Substitutions in a minibinder against a Larkinella DUF2442 protein

The target was a DUF2442 domain-containing protein from Larkinella.

Target sequence: MDTATLLKSLKVNTVWFDAEKVYFNLTDGRTIGSPLTWFPRLKNASDSQRQNWRLIAGGYGVHWEEIDEDLSAEGMLLYNLQTNP

Starting binder sequence: MIKLIKDKKNNRYILQKDDKRFIFDRGMPLRVFKGGKKASPKDLDEFNELWDEFMDAVDKKEGYEIIVKQ

A model of the two together, with the target as the first chain:
């Protein structure tokens, strides 16, 4: 997959949480989840801080203003390929 | 012309048009830089505008270039 095609496919629609993970719903219908333990600022954030997010780069990334955290859809996919016991 | 540079050695992208230049990491967390400093909220708005232009150019299949650096 070339870079342009990859970046066009990696657009976040919404972000949500459960007790253990942060999730990105992508515009192509996929859902990507990562453990909150990977992101201490998000793990330790209040519910209101977690909800205070906005999309950047057309949904390629997500920015949390109050905790100064940024995650990308590409990064979430790449880290899901890494095995961390 | 809008350029996206995939810098494989440093695992980052550079998005630029004329004198506007943003560097962003492919890793986690995502980090966006302008002028060697972490992008401010205003810089992120500017980055978002350039990104939208780039994606529009990609959709039209003209007005952009992708460069892969080793």
């Amino acid at each position: 997959m070339d870079t342009a095609t990859l970046l066009k496919s990696l657009k976040v629609n919404t972000v949500w949480f459960d007790a253990e993970k942060v999730y990105f719903n992508l515009t192509d219908g996929r859902t990507i989840g990562s453990p909150l333990t990977w992101f201490p600022r998000l793990k330790n954030a209040s519910d209101s801080q977690r909800q205070n997010w906005r999309l950047i780069a057309g949904g390629y990334g997500v920015h949390w203003e109050e905790i100064d955290e940024d995650l990308s859809a590409e990064g979430m996919l790449l880290y899901n390929l890494q095995t961390n016991p | 012309m809008i350029k996206l540079i995939k810098d494989k050695k440093n695992n980052r992208y550079i998005l630029q048009k004329d004198d506007k230049r943003f560097i962003f990491d492919r890793g986690m967390p995502l980090r966006v830089f302008k002028g060697g400093k972490k992008a401010s909220p205003k810089d992120l708005d500017e980055f978002n505008e350039l990104w939208d232009e780039f994606m529009d150019a990609v959709d039209k299949k003209e007005g952009y270039e992708i460069i892969v650096k080793q």

All structures and binding effects described here were predicted by computation, and none was measured in a laboratory.

1. The first design carried Met28Ser, and its predicted binding roughly matched that of the starting binder, which remained the incumbent. Met28, in a binder loop, had nestled among the target's Phe39, Leu71, Gly75, Met76 and Tyr79, with a backbone hydrogen bond to Tyr79. Serine reached only Gly75. Giving up so much hydrophobic packing would normally carry a cost, and the contacts did not explain why it was tolerated.

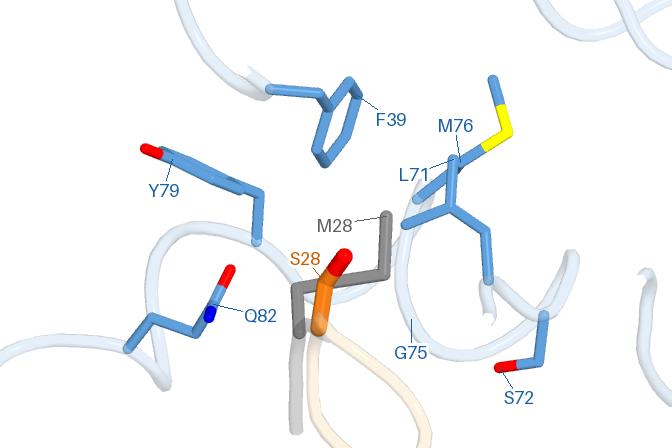
Met28Ser, with the old side chain in gray, the new one in orange, and target residues including Phe39, Gly75 and Tyr79 in blue. The close-ups each come from a single predicted structure, whose polar contacts are dashed; some don't hold up in repeat predictions, and the text doesn't count them.

2. The Pro41Glu form of the binder was predicted to grip the target more tightly and became the incumbent. Proline, in the binder's first helix, had offered only a backbone hydrogen bond to target Arg54. Glutamate kept it and added a salt bridge to the same arginine, a hydrogen bond to target His63, and packing against His63 and Glu65. These gains apparently outweighed any repulsion from the target's negatively charged Glu65.

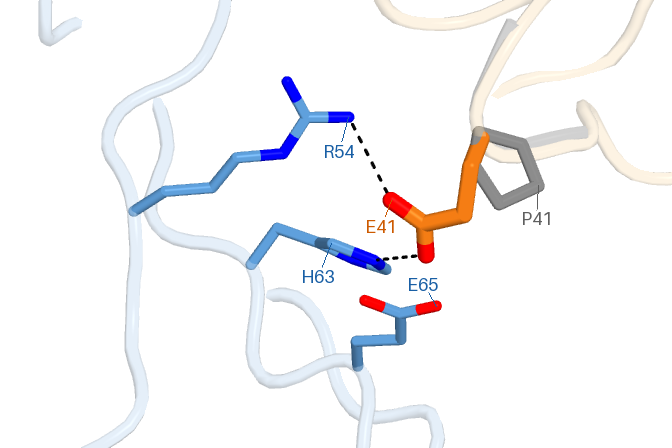
Pro41Glu beside target Arg54, His63 and Glu65.

3. Once Leu30Ile/Glu41Ala was made, the modelled interaction was undermined, and the pair was dropped. At binder loop position 30, isoleucine lost leucine's backbone-to-backbone hydrogen bond with target Asp70 and touched target Tyr60 in place of Ile56. Alanine at 41 gave up the polar bonds to the target's Arg54 and His63, while binder Tyr13 parted from target Glu74. Either substitution could have been responsible, since both removed plausible anchors.

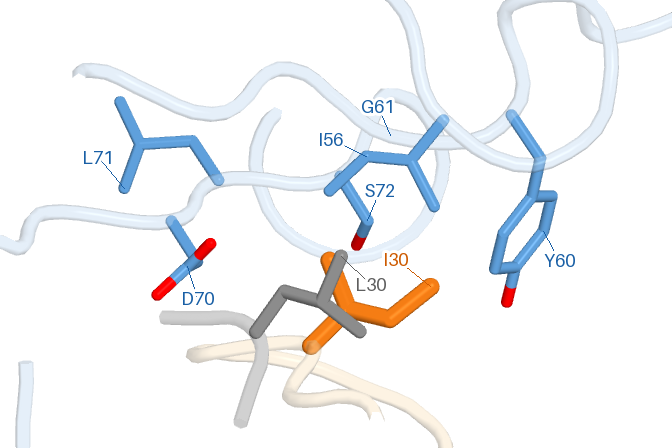
Leu30Ile among target residues including Ile56, Tyr60 and Asp70.

4. When introduced into the incumbent, Phe24Leu greatly improved predicted binding, and it was carried forward. Both side chains, on the binder's third strand, rested against target Tyr60. Nearby, binder Leu30 traded target Ser72 for Tyr60, and binder Arg31 hydrogen bonded to the backbone of target Asp68, though close to the like charge of target Arg41. Binder Tyr13 lost its hold on target Glu74. The smaller leucine may have let its neighbours settle around Tyr60, but these mixed changes did not readily account for so large a gain.

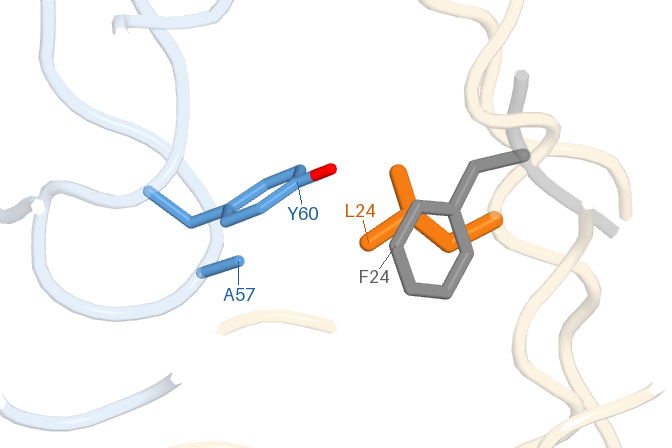
Phe24Leu with target Ala57 and Tyr60.

5. As for Lys6Glu/Phe47Leu, computed binding improved, and both substitutions joined the incumbent. On the binder's first strand, Lys6 had only grazed target Thr3, whereas glutamate, a good acceptor for a hydroxyl group, hydrogen bonded to it. In the binder's helix, Leu47 mostly withdrew from target Ala57, where phenylalanine had rested. Binder Met28 and Leu30 also picked up target Met76 and Ser72, respectively. The new hydrogen bond was a tempting explanation, but neither substitution was tested alone.

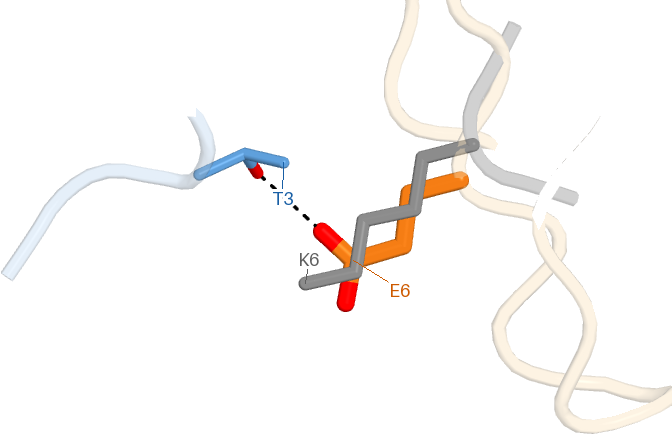
Lys6Glu next to target Thr3.

6. The design with Leu30Lys/Asp45Tyr fell far below the incumbent in predicted binding. Binder Leu30 had fitted against the target's Tyr60, Asp70, Leu71 and Ser72 while pairing its backbone with Asp70; lysine merely brushed that aspartate, despite their opposite charges. In the helix, Tyr45 forfeited the salt bridge to target Arg54, and binder Glu41 lost its hydrogen bonds too. Damage to both a hydrophobic and a charged patch probably explained the drop, in unknown proportions.

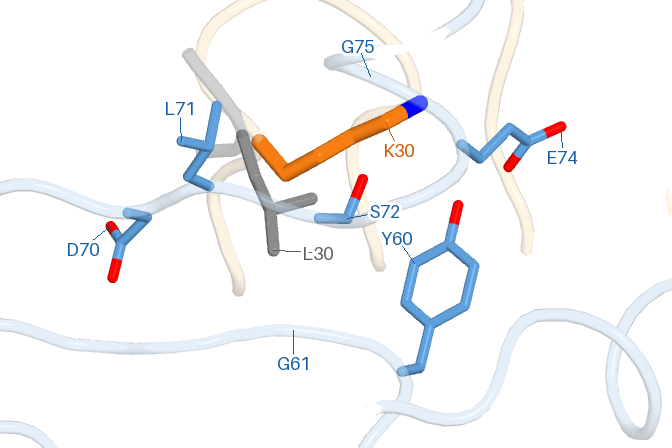
Leu30Lys with target residues including Tyr60, Asp70, Leu71 and Ser72.

7. The Arg26Tyr/Glu41Tyr form was expected to hold the target far less tightly and was set aside. In the binder loop, Tyr26 lay against the target's Tyr60, Glu74 and Leu78 but could not reproduce arginine's salt bridge to Glu74. Tyr41 kept the backbone bond to target Arg54, yet lost the salt bridge there and the hydrogen bond to target His63. Aromatic packing seemed a poor exchange for complementary charge, although the two sites could not be judged separately.

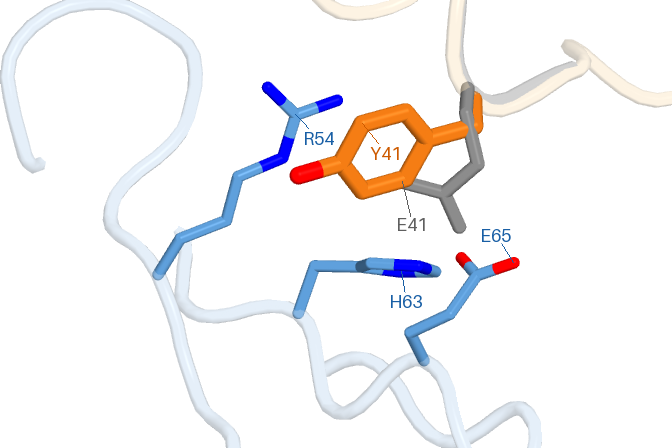
Glu41Tyr alongside target Arg54, His63 and Glu65.

8. With Glu41Leu in place, the predicted interaction weakened, so glutamate stayed. Leucine leaned on target Glu65 and made none of the bonds to target Arg54 or His63. Further along the helix, binder Leu47 met target Ala57 and binder Asn48 bonded to the backbone of target Leu55, without making up the difference. This single substitution supported the idea that Glu41's polar bonds were worth more than relief from the nearby like charge.

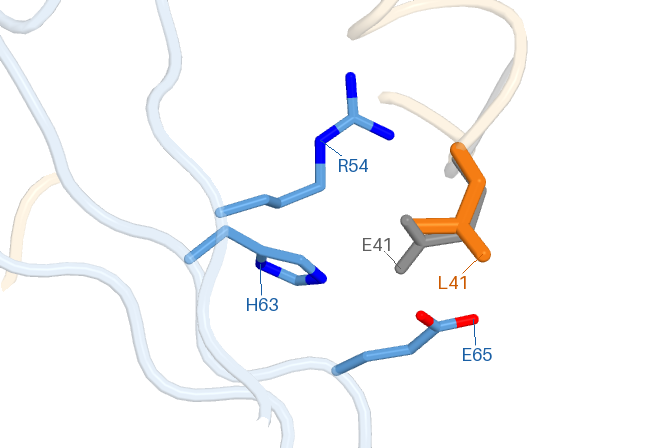
Glu41Leu near Arg54, His63 and Glu65 of the target.

9. Introducing Tyr13Arg severely impaired modelled binding, and the incumbent stood. Tyr13, on the binder's second strand, had packed against target Leu7 and Tyr60. Arginine still touched Leu7, hydrogen bonded to Tyr60 and formed a salt bridge with target Glu74, while binder Ile66 slipped off target Thr3. The site likely valued a flat aromatic ring, and the new polar bonds may not have repaid the cost of pulling a charged group out of water.

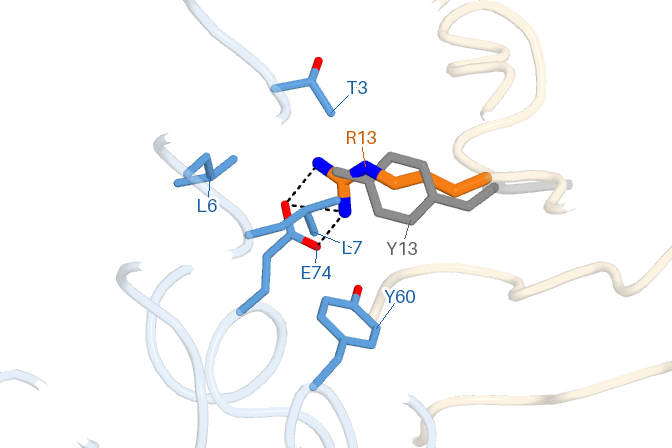
Tyr13Arg amid target residues including Leu7, Tyr60 and Glu74.

10. In the case of Leu4Ile, predicted binding was essentially unaffected, and leucine was retained. Leu4, on the binder's first strand, had scarcely reached target Thr3 and Leu7, while isoleucine made proper contact with Leu7. Binder Tyr13 gained target Thr3 and Glu74, but binder Met55 and Ile66 lost Leu7 and Thr3, respectively. The swap appeared to redistribute contacts with little net benefit.

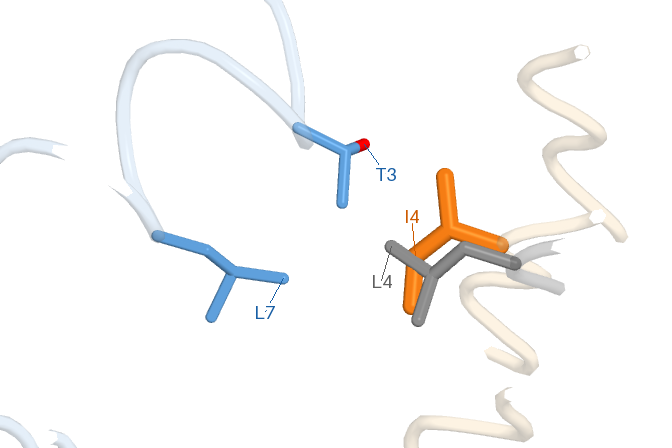
Leu4Ile beside target Thr3 and Leu7.

11. The Gly27Ile design underperformed the incumbent in predicted binding and was not kept. Gly27, in the binder loop, had made only glancing contact with target Ser72, and isoleucine found no lasting partner, although binder Pro29 came to rest on target Glu69. The contacts offered little explanation. One possibility was that the loop needed a backbone shape that is easy for glycine and awkward for a beta-branched residue.

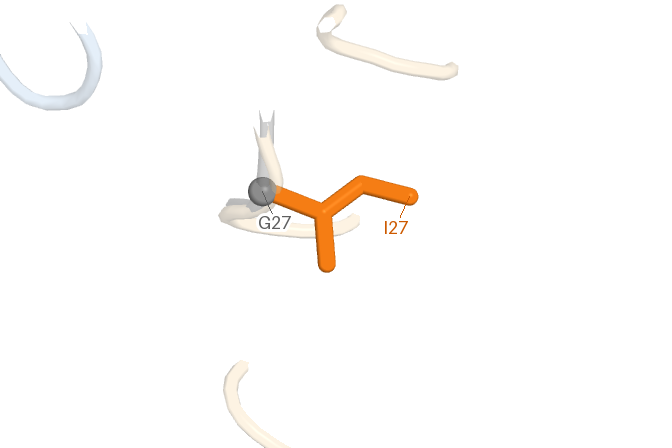
Gly27Ile in the binder, with no target residue near enough to be drawn.

12. The Met28Ile form was computed to grip the target about as tightly as the incumbent, which kept its methionine. Isoleucine stayed against target Gly75 and Tyr79 but fell short of Phe39, Leu71 and Met76. Binder Leu30 and Met55 also lost target Ser72 and Leu7, respectively. Together with the serine design, this suggested that position 28 contributed less than its extensive packing implied.

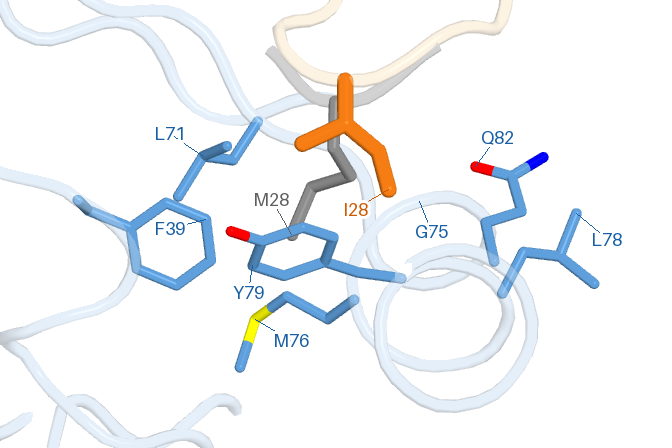
Met28Ile with target residues including Phe39, Gly75, Met76 and Tyr79.

13. After Leu30Val/Val58Tyr was made, the modelled interaction was weaker, and neither substitution was adopted. Valine preserved the binder loop's backbone bond to target Asp70 but no longer reached target Tyr60. In the binder's helix, where Val58 had hardly met the target, tyrosine hydrogen bonded to target Asp2 and Thr5 and lay against Asp2, Ala4 and Lys8. Meanwhile, binder Met55 and Ile66 lost their packing on that end of the target. The shorter residue at 30, the bulkier one at 58, or both might have been responsible.

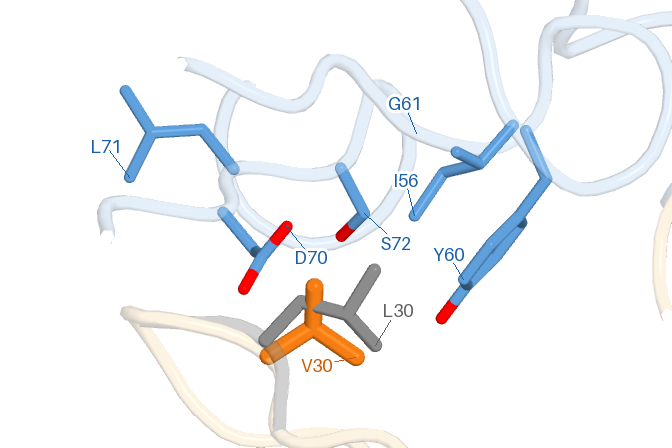
Leu30Val near target residues including Tyr60, Asp70 and Leu71.

14. When placed in the binder's helix, Asn48Ile impaired predicted binding and was discarded. Asparagine had both touched target Ile56 and hydrogen bonded to the backbone of target Ala57. Isoleucine kept the packing but had no polar side-chain group for the bond, and binder Met55 also left target Leu7. The missing hydrogen bond was the simplest explanation.

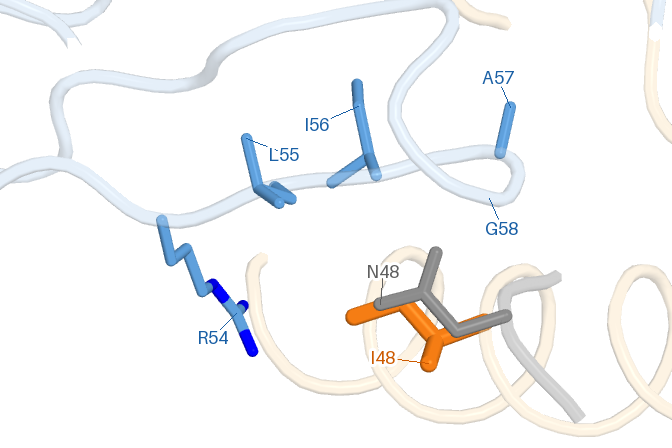
Asn48Ile along target residues Arg54 through Gly58.

15. As for Lys38Asn, computed binding hardly changed, and the incumbent remained. Lys38, in a binder loop, had formed a salt bridge with target Asp68, whereas the shorter, neutral asparagine made no persistent contact. That bridge seemed to be worth little, as often happens when a flexible lysine can interact with water instead.

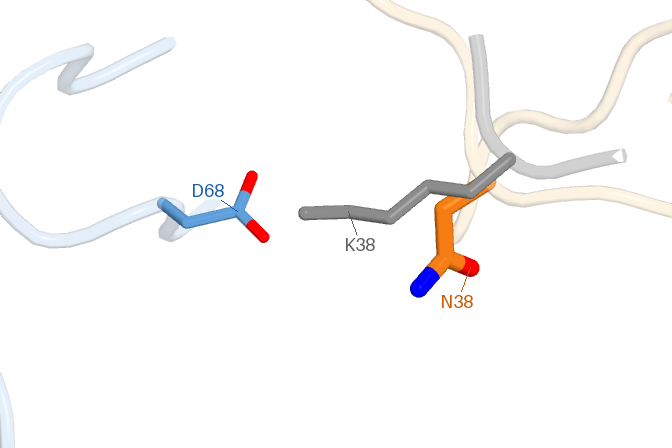
Lys38Asn with target Asp68.

16. The Asn48Leu design trailed the incumbent by a wide margin in predicted binding and was dropped. Leucine lost both the hydrogen bond to the backbone of target Ala57 and the packing on target Ile56, only skimming the surrounding residues. Binder Glu41 also stopped packing against target His63. Both hydrophobic replacements therefore pointed to a need for the amide, and isoleucine may have fared less badly because it still engaged Ile56.

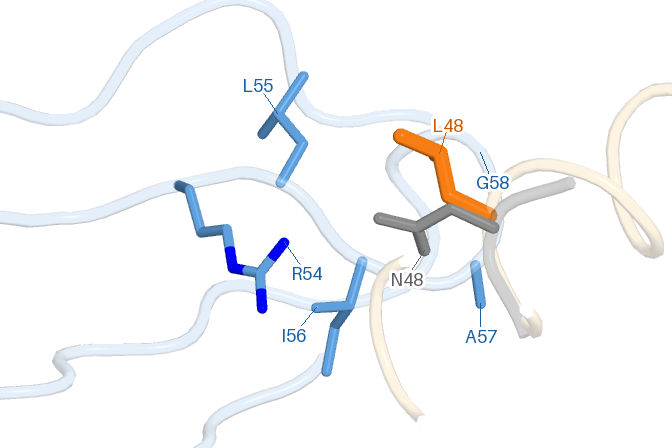
Asn48Leu beside target residues including Leu55, Ile56 and Ala57.

17. The Trp51Phe form was predicted to hold the target less tightly, so tryptophan stayed. From the binder's helix, Trp51 had covered target Leu7 and Ala57 while hydrogen bonding to the Ala57 backbone. Phenylalanine kept that packing and added target Gly58, but lacked the indole NH donor. As at binder position 48, hydrophobic contact apparently could not replace a bond to this stretch of backbone.

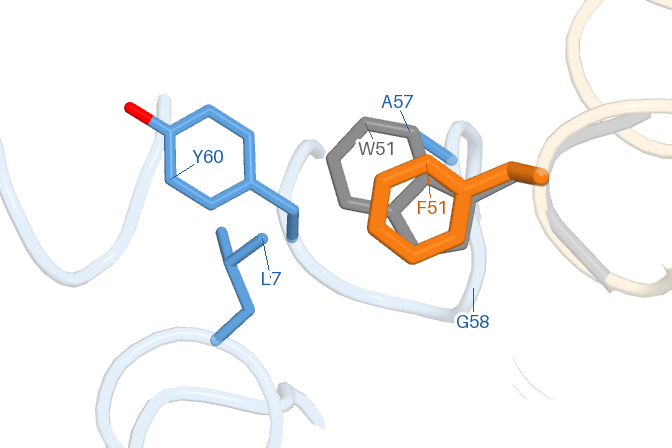
Trp51Phe among target Leu7, Ala57, Gly58 and Tyr60.

18. Once Lys38Tyr/Asp59Tyr was made, the modelled interaction stayed at about the incumbent's level, and the pair was not adopted. Tyr38, in a binder loop, lost the salt bridge to target Asp68 and found no stable replacement. Tyr59, in the helix, exchanged a salt bridge with target Lys8 for packing against it. Both bridges looked dispensable, consistent with Lys38Asn, although offsetting effects could not be excluded.

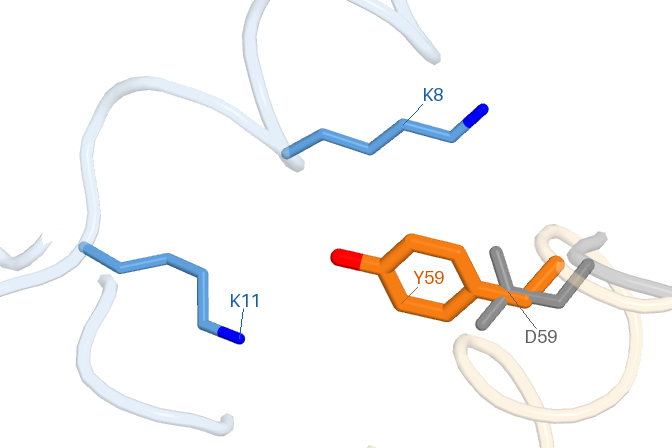
Asp59Tyr near target Lys8 and Lys11.

The best design overall was design 5, which carried Lys6Glu/Phe24Leu/Pro41Glu/Phe47Leu relative to the starting binder. Its predicted binding was far better than that of the start, and its interface was modelled with confidence.

Final binder sequence: MIKLIEDKKNNRYILQKDDKRFILDRGMPLRVFKGGKKASEKDLDELNELWDEFMDAVDKKEGYEIIVKQ

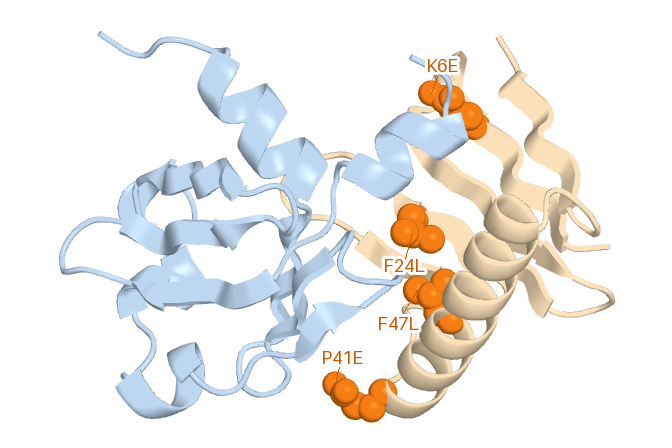
The whole final complex, with the target in pale blue, the binder in pale orange, and side chains that differ from the start as orange spheres.

Taken together, the predictions favored a binder that combined well-fitted hydrophobic packing with specific polar bonds. Around target Tyr60, they preferred leucine to phenylalanine at binder position 24, and tyrosine to arginine at 13. In the adjoining binder loop they favored Gly27, and the best design kept Leu30, backbone-paired with target Asp70, and Arg26, bridged to target Glu74. Every design that replaced either of those last two fared worse, though always alongside a second substitution.

On the binder's helix, the predictions favored glutamate at 41, facing target Arg54 and His63, and the hydrogen-bonding side chains of Asn48 and Trp51, facing the backbone of target Ala57. Support for binder Asp45, and for Glu6 with Leu47, came only from paired substitutions. Binder positions 4, 28 and 38 tolerated the replacements tried, as did 59 within a pair, making them the likeliest places to vary.

The changes to avoid, according to the predictions, were hydrophobic replacements that removed the polar bonds at binder positions 41, 48 or 51, a branched side chain at 27, and an arginine in place of the ring at 13, even though it brought a new salt bridge.